# Tuning a nanobody against an HPr protein

The target is an HPr family phosphocarrier protein from the bacterium Gilvimarinus. The site in question is largely helical, with a cluster of oily methionines alongside small alanines and positively charged side chains.

Target sequence: MPQRTVTIVNRKGLHARSAAKLVALGKELPCKVEIHHCDKRADCTSMMALMMLAAGLGTEICVHAEGERAEDALNAVCQLIEAGFDELNEE

Starting nanobody, 116 residues: QLQLVESGGGLVQAGGSMRLSCAASGSIINYVMGWHRQAPGKQRELVAAIDDDDTGYDDSVKGRFTISRDNTKNTVYLQMNSLKVEDTAVYYCARLDSGPYGYDYWGQGTQVTVSS

In silico complex, binder last:
Amino acid sequence: MPQRTVTIVNRKGLHARSAAKLVALGKELPCKVEIHHCDKRADCTSMMALMMLAAGLGTEICVHAEGERAEDALNAVCQLIEAGFDELNEE
Amino acid sequence: QLQLVESGGGLVQAGGSMRLSCAASGSIINYVMGWHRQAPGKQRELVAAIDDDDTGYDDSVKGRFTISRDNTKNTVYLQMNSLKVEDTAVYYCARLDSGPYGYDYWGQGTQVTVSS
């Protein structure tokens, strides 16, 4: 099962808008992807679970993918996170 | 411009209960509504959020706090039971936008002080 640790780099972290972007991406994926932070797990298609991870700027999170084309799914999710959910120019 | 006004805060003894209200000047339908709090010297933290029928709570308040809303009154509530001294903070209501072009709106906050 592929997994990768990535760091939150956008100012607001995993908030309502960024969580919504993850949900939209996750609904297009061929397999299950989960975000882990501390003792919490959030399916990347669950808006409320993602928000309650409380993953702010500078937080390390672990992305897990399981199933069909899991490595490609992991790469896609990690790319979105590493791009700061396309919010890096937002002050 | 949307305005959010919190009310219901004050002084309460540990173990007590308090209900906060957040009146919005416009619709809260189809938005994530949240309660955040900020204790002195600490960062503002999300305490509870509600999106349609789905709710989420920070672990520190789960089982003690309940978020709810009345869409006909454009009002969000936070019922706080079994209050602890560590719940002392300014509580802020927010309308959080999940879309690509919207804005988040914040109230001015209401002080909750829990005494032992």

Residues are numbered sequentially along each chain, without an antibody numbering scheme. At the start, the binder's Val32 (in the CDR1 loop), Leu46 (framework) and Ala49 (CDR2) together cover the target's Met48, Met51 and Met52. In CDR3, Ser98 rests against target Ala16, the Gly102 backbone hydrogen-bonds to target Arg17, and Asp104 forms a salt bridge with target Lys12.

None of these binders has been made or tested; all structures and outcomes are computed. Each candidate is built from the best design so far, the incumbent, and compared with it.

## 1. Glycine 56 to glutamine

Is glycine 56 to glutamine an upgrade over the starting design? No, it is a large predicted downgrade. Gly56, in CDR2, just brushes target Met48 and Met52, and with glutamine there the binder has no reliable modelled position. Glycine has no side chain, so there may be no room for one.

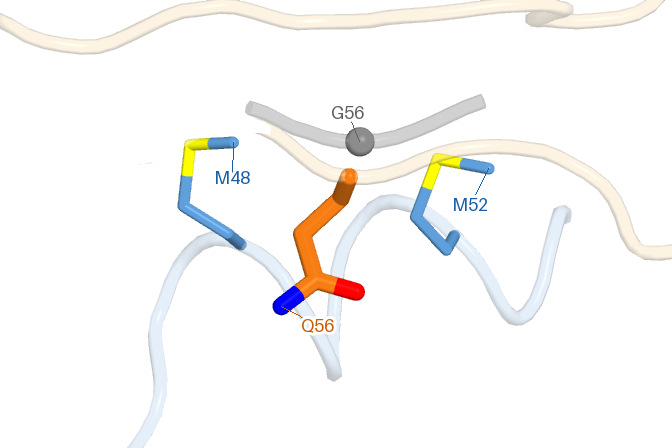
Glycine 56 to glutamine, with the old residue in gray, the new one in orange, and target Met48 and Met52 in blue. In every panel, a dashed line is a polar contact in that particular model; only those that persist from model to model count as bonds in the text.

## 2. Aspartate 51 to glutamine

Keep or toss aspartate 51 to glutamine? Keep: predicted binding improves, and this becomes the incumbent. Both versions of this CDR2 residue only graze target Met47 and Met48, while binder Val32 takes over from Ala49 against Met48. Removing a charge beside oily side chains plausibly makes the patch easier to bury.

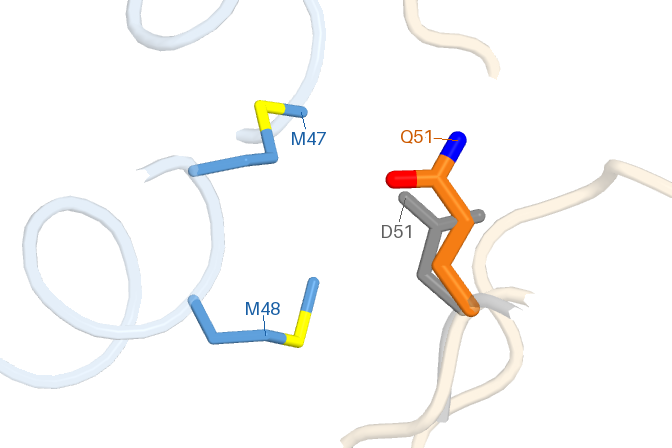
Aspartate 51 to glutamine, beside target Met47 and Met48.

## 3. Glycine 56 to alanine

Does glycine 56 to alanine weaken or strengthen the binder's grip? It weakens the modelled grip, so glycine stays. Alanine turns a glancing contact with target Met48 and Met52 into close packing, and binder Ala49 regains Met48. Despite the added contact, even a methyl group may crowd this spot or strain the backbone.

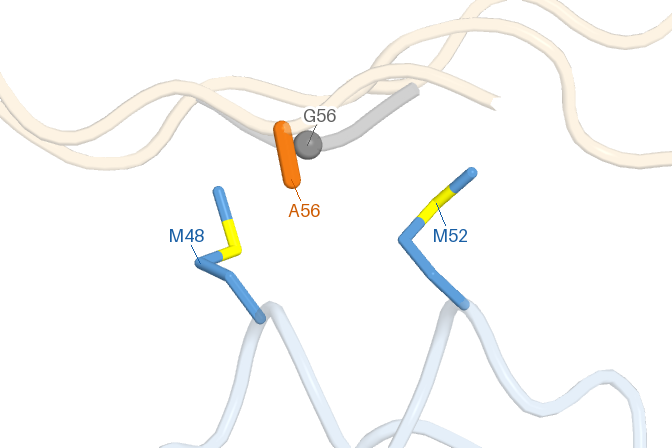
Glycine 56 to alanine, beside target Met48 and Met52.

## 4. Aspartate 54 to glutamate

Which binds more strongly, the incumbent or the candidate with aspartate 54 to glutamate? Neither, by prediction, and the incumbent stays. Asp54 in CDR2 hardly reaches target Met48, whereas the longer glutamate lies against it and hydrogen-bonds to target Ser46. Pinning down a more flexible side chain may cancel the gain.

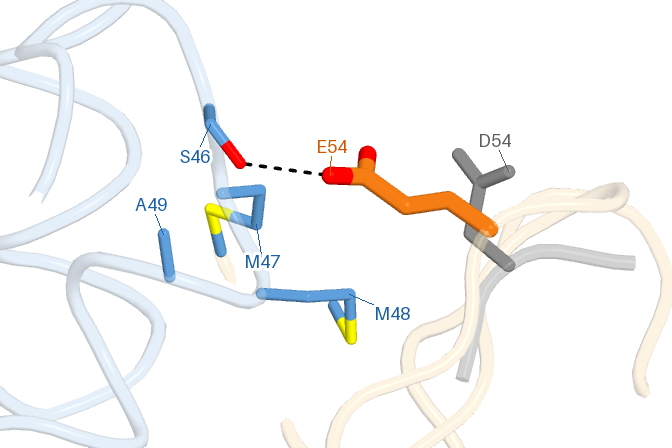
Aspartate 54 to glutamate, with target Ser46, Met47, Met48 and Ala49.

## 5. Glutamine 51 to glutamate, serine 98 to tyrosine

Would you agree that glutamine 51 to glutamate plus serine 98 to tyrosine makes a better binder? The prediction disagrees: binding worsens, and both are dropped. Position 51 still skims target Met47 and Met48 but is charged again. Tyrosine spreads beyond target Ala16 to Arg17, Ala20 and Met47. The charge, the bulky ring or both could be responsible.

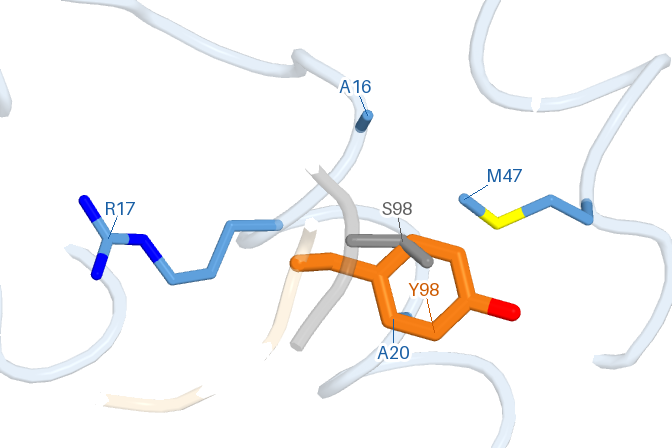
Serine 98 to tyrosine, with target Ala16, Arg17, Ala20 and Met47.

## 6. Glycine 56 to valine

Is glycine 56 to valine a step up? No, predicted binding falls sharply, and the mutation is discarded. Where glycine sits lightly beside target Met48 and Met52, valine leaves no dependable picture of the complex. An oily side chain usually suits methionine, so the likely problem is shape.

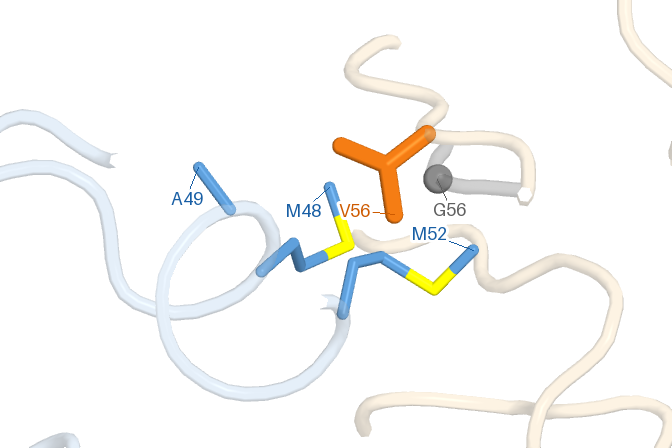
Glycine 56 to valine, with target Met48, Ala49 and Met52.

## 7. Serine 98 to threonine

Should serine 98 to threonine be kept or tossed? Kept: computed binding improves, giving a new incumbent. Threonine retains the contact with target Ala16 and adds Ala20, while binder Leu96 also settles against Ala16. Its extra methyl group probably fills a shallow space over the two alanines.

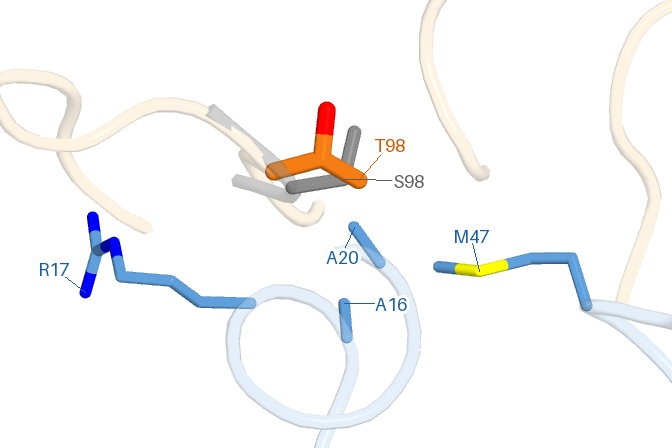
Serine 98 to threonine, with target Ala16, Arg17, Ala20 and Met47.

## 8. Aspartate 54 to glutamate, glycine 99 to alanine

Does pairing aspartate 54 to glutamate with glycine 99 to alanine loosen or tighten the grip? Neither: the predicted grip is essentially unchanged, and the incumbent holds. Glutamate keeps the packing that Asp54 now has with target Met48 and adds a hydrogen bond to Ser46. In CDR3, position 99 loses its backbone hydrogen bond to target Arg17, leaving a faint contact.

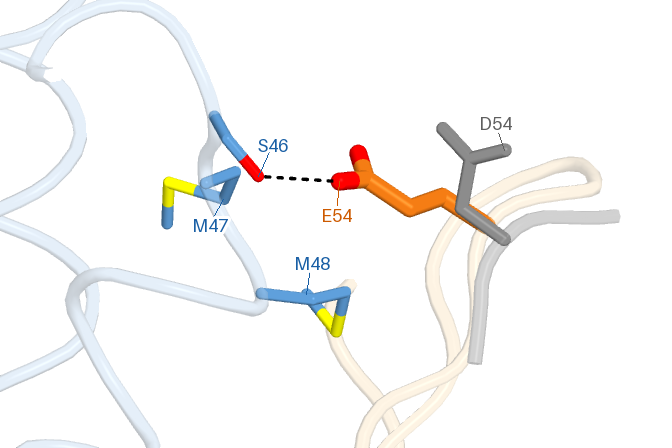
Aspartate 54 to glutamate, with target Ser46, Met47 and Met48.

## 9. Threonine 98 to lysine

How does threonine 98 to lysine rank against the incumbent? The incumbent is expected to bind more strongly, so it stays. Lysine still covers target Ala16 and Ala20 and extends to Met47. However, it brings a long, positively charged chain near target Arg17, which may outweigh the extra reach.

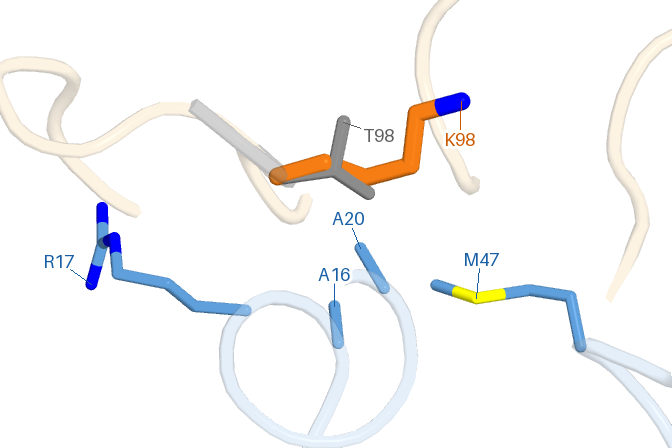
Threonine 98 to lysine, with target Ala16, Arg17, Ala20 and Met47.

## 10. Tyrosine 101 to histidine

Is it fair to claim that tyrosine 101 to histidine makes a better binder? No, the two are predicted to be about equal, and the incumbent remains. Neither ring makes a lasting target contact from this CDR3 position. Binder Val32 slips off target Met48 at no apparent cost.

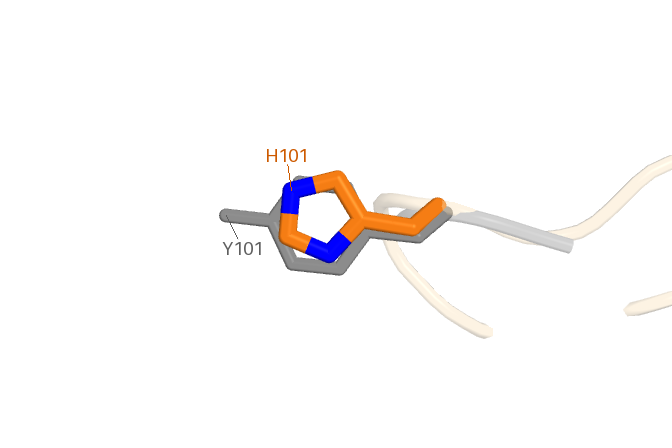
Tyrosine 101 to histidine, with no target residue near enough to draw.

## 11. Glycine 99 to alanine

Is glycine 99 to alanine an upgrade by itself? No, it is a sideways move in predicted binding, leaving the incumbent in place. The backbone hydrogen bond to target Arg17 again fades to a light touch. Alanine restricts a loop's motion more than glycine does, which might offset the loss.

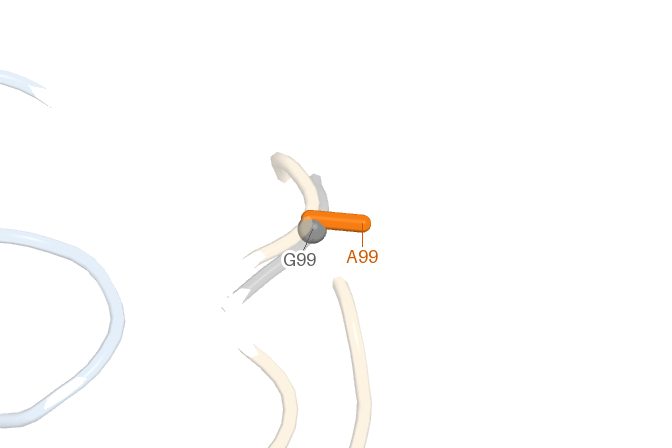
Glycine 99 to alanine, with no target residue near enough to draw.

## 12. Tyrosine 57 to proline

Is tyrosine 57 to proline one to keep or toss? Toss: modelled binding is far worse. Either residue only brushes target Met52, while packing against target Met48 shifts from binder Val32 to binder Ala49. These small changes do not explain the drop, but proline's rigid ring may distort the CDR2 backbone.

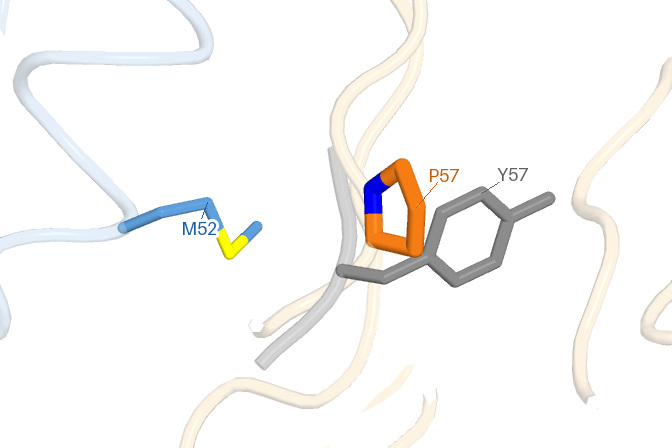
Tyrosine 57 to proline, beside target Met52.

## 13. Glycine 99 to alanine, tyrosine 101 to histidine

Do glycine 99 to alanine and tyrosine 101 to histidine together weaken or strengthen the grip? They strengthen the predicted grip, and both enter the incumbent. Position 99 gives up its hydrogen bond to target Arg17, but that arginine gains one from the binder's Asp97 backbone and a salt bridge from Asp104. His101 hydrogen-bonds to target Glu90, where tyrosine had no stable partner.

Neither mutation helps alone. The pair seems to let CDR3 settle into a more favorable arrangement.

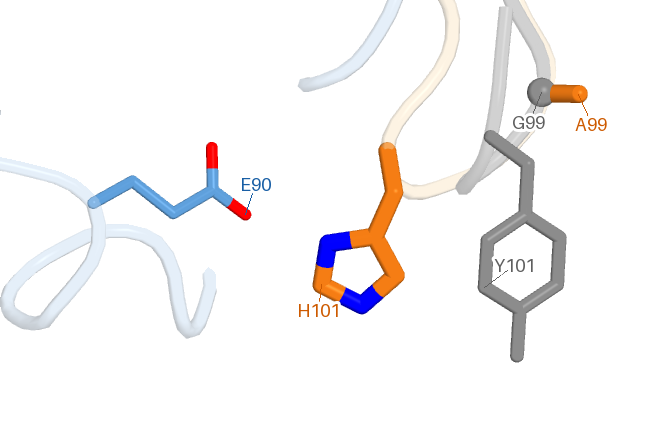
Tyrosine 101 to histidine and glycine 99 to alanine, with target Glu90.

## 14. Threonine 98 to serine

Which binds more strongly, the incumbent or the reversal of threonine 98 to serine? The incumbent does in the prediction, so threonine stays. Serine holds target Ala16 but loses Ala20, and binder Leu96 lets go of Ala16. This mirrors candidate 7 and again points to threonine's methyl group.

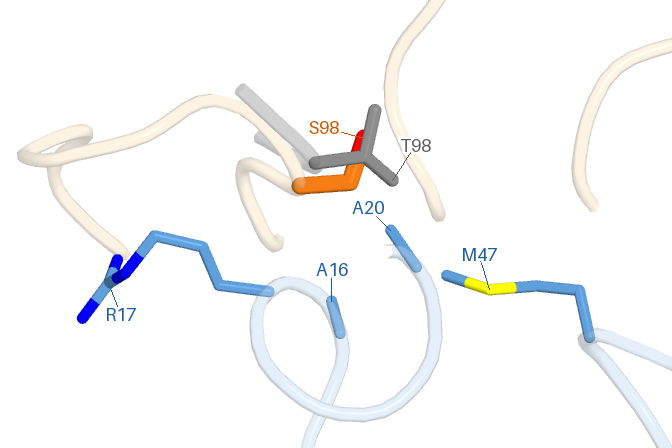
Threonine 98 to serine, with target Ala16, Arg17, Ala20 and Met47.

## 15. Aspartate 54 to tyrosine

Would you agree that aspartate 54 to tyrosine gives a better binder? The prediction says it binds far worse, and it is dropped. Aspartate grazes target Met48, whereas tyrosine lies against Met47 and Met51 with the whole binder positioned differently. The large ring may be incompatible with the original arrangement.

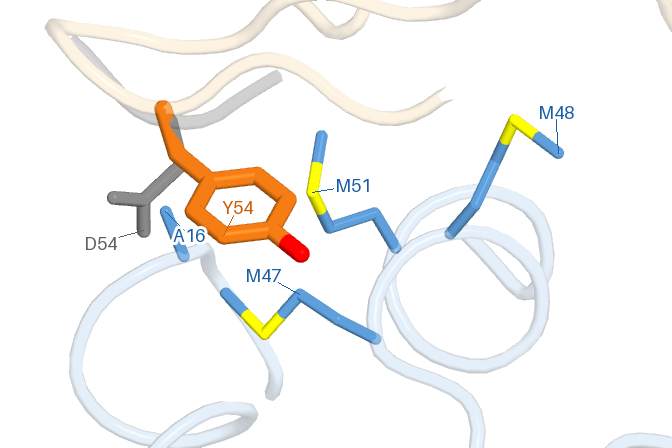
Aspartate 54 to tyrosine, with the old binder overlaid on the new pose, near target Ala16, Met47, Met48 and Met51.

## 16. Alanine 49 to serine, glycine 102 to glutamate

Is alanine 49 to serine with glycine 102 to glutamate an upgrade? No, the pair is a computed downgrade and is set aside. Binder position 49 stays in loose contact with target Met48 and Met52, now also brushing Met51. Position 102 loses its backbone hydrogen bond to target Arg17, as does binder Asp97. The binder's His101 and Val32 also release target Glu90 and Met48, respectively. A disturbed CDR3 is a plausible cause, but this candidate cannot separate the two mutations.

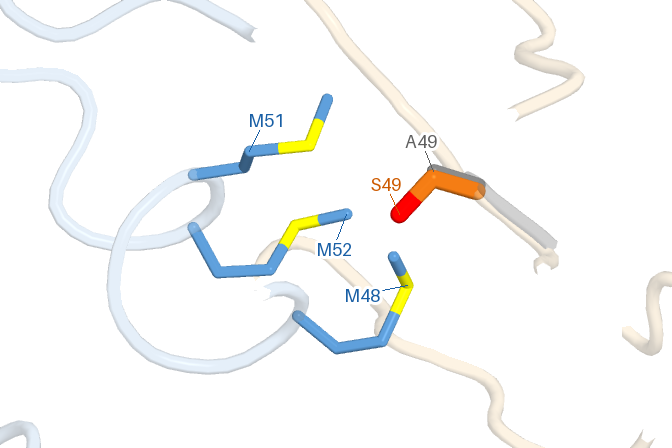
Alanine 49 to serine, with target Met48, Met51 and Met52.

## 17. Histidine 101 to arginine

Keep or toss histidine 101 to arginine? Either would do: predicted binding is about the same, and histidine stays. Arginine trades the hydrogen bond to target Glu90 for slight contacts with Glu90 and Arg17, and binder Leu96 leaves target Ala16. Neither lost contact appears essential.

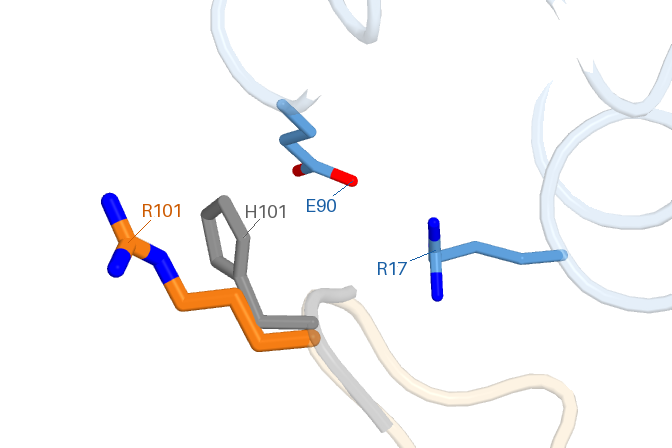
Histidine 101 to arginine, with target Arg17 and Glu90.

## 18. Glycine 56 to isoleucine

Does glycine 56 to isoleucine loosen or tighten the grip? It greatly loosens the modelled grip and is rejected. Unlike glycine, isoleucine presses against target Met48, Ala49 and Met52. Binder Gln51 gains Met48 and Thr98 gains Met47, but binder Val32, Leu96 and Asp104 lose target Met51, Ala16 and Lys12, respectively. The added bulk seems to lever the binder away from established contacts.

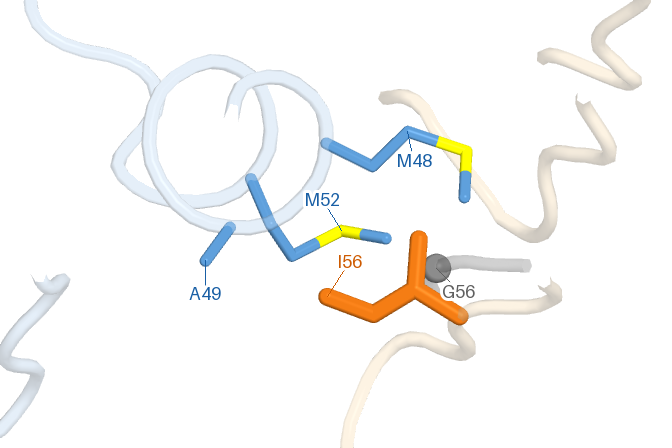
Glycine 56 to isoleucine, with target Met48, Ala49 and Met52.

## 19. Glycine 102 to threonine

How does glycine 102 to threonine rank against the incumbent? The incumbent is predicted to bind more strongly and stays. Binder positions 102 and 97 lose their backbone hydrogen bonds to target Arg17, while His101 loses target Glu90 and Val32 loses target Met48. The same losses appear in candidate 16, suggesting that the loop's shape depends on this glycine.

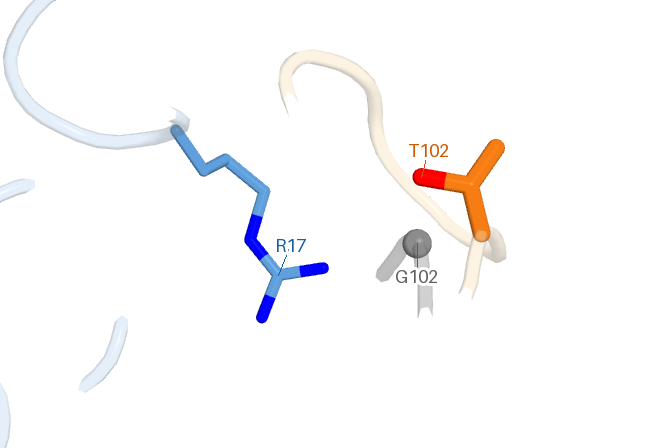
Glycine 102 to threonine, beside target Arg17.

## What this target wants

The overall best is candidate 13, predicted to bind far better than the start, with a confidently modelled interface. It carries aspartate 51 to glutamine, serine 98 to threonine, glycine 99 to alanine and tyrosine 101 to histidine.

Final sequence: QLQLVESGGGLVQAGGSMRLSCAASGSIINYVMGWHRQAPGKQRELVAAIQDDDTGYDDSVKGRFTISRDNTKNTVYLQMNSLKVEDTAVYYCARLDTAPHGYDYWGQGTQVTVSS

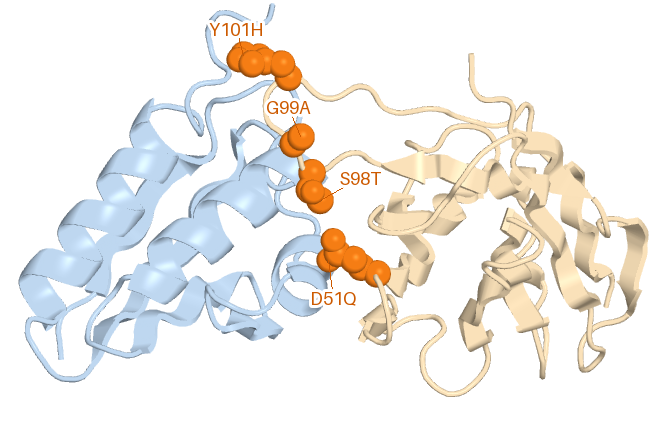
The final complex, with the target in pale blue, the binder in pale orange and the side chains that differ from the start as orange spheres.

The predictions favor oily packing supported by polar contacts. Binder Val32 and Leu46 cover the target's methionines, while Leu96 and Thr98 meet its Ala16. Target Arg17 is held by the binder's Asp97 and Gly102 backbones and by Asp104, which also pairs with target Lys12. Binder Asp58 adds a salt bridge to target Lys40.

Among the binder residues tried, they favor neutral glutamine at 51 and compact threonine at 98, which reaches target Ala20 where serine falls short. Alanine at 99 and histidine at 101 help as a pair, though arginine can stand in for the histidine. Position 54 accepts either acidic residue.

They disfavor tyrosine at 54, proline at 57, lysine at 98 and replacing Gly102. Most consistently, they favor leaving Gly56 alone: every side chain tried there lowers predicted binding, even those that add contact with the target.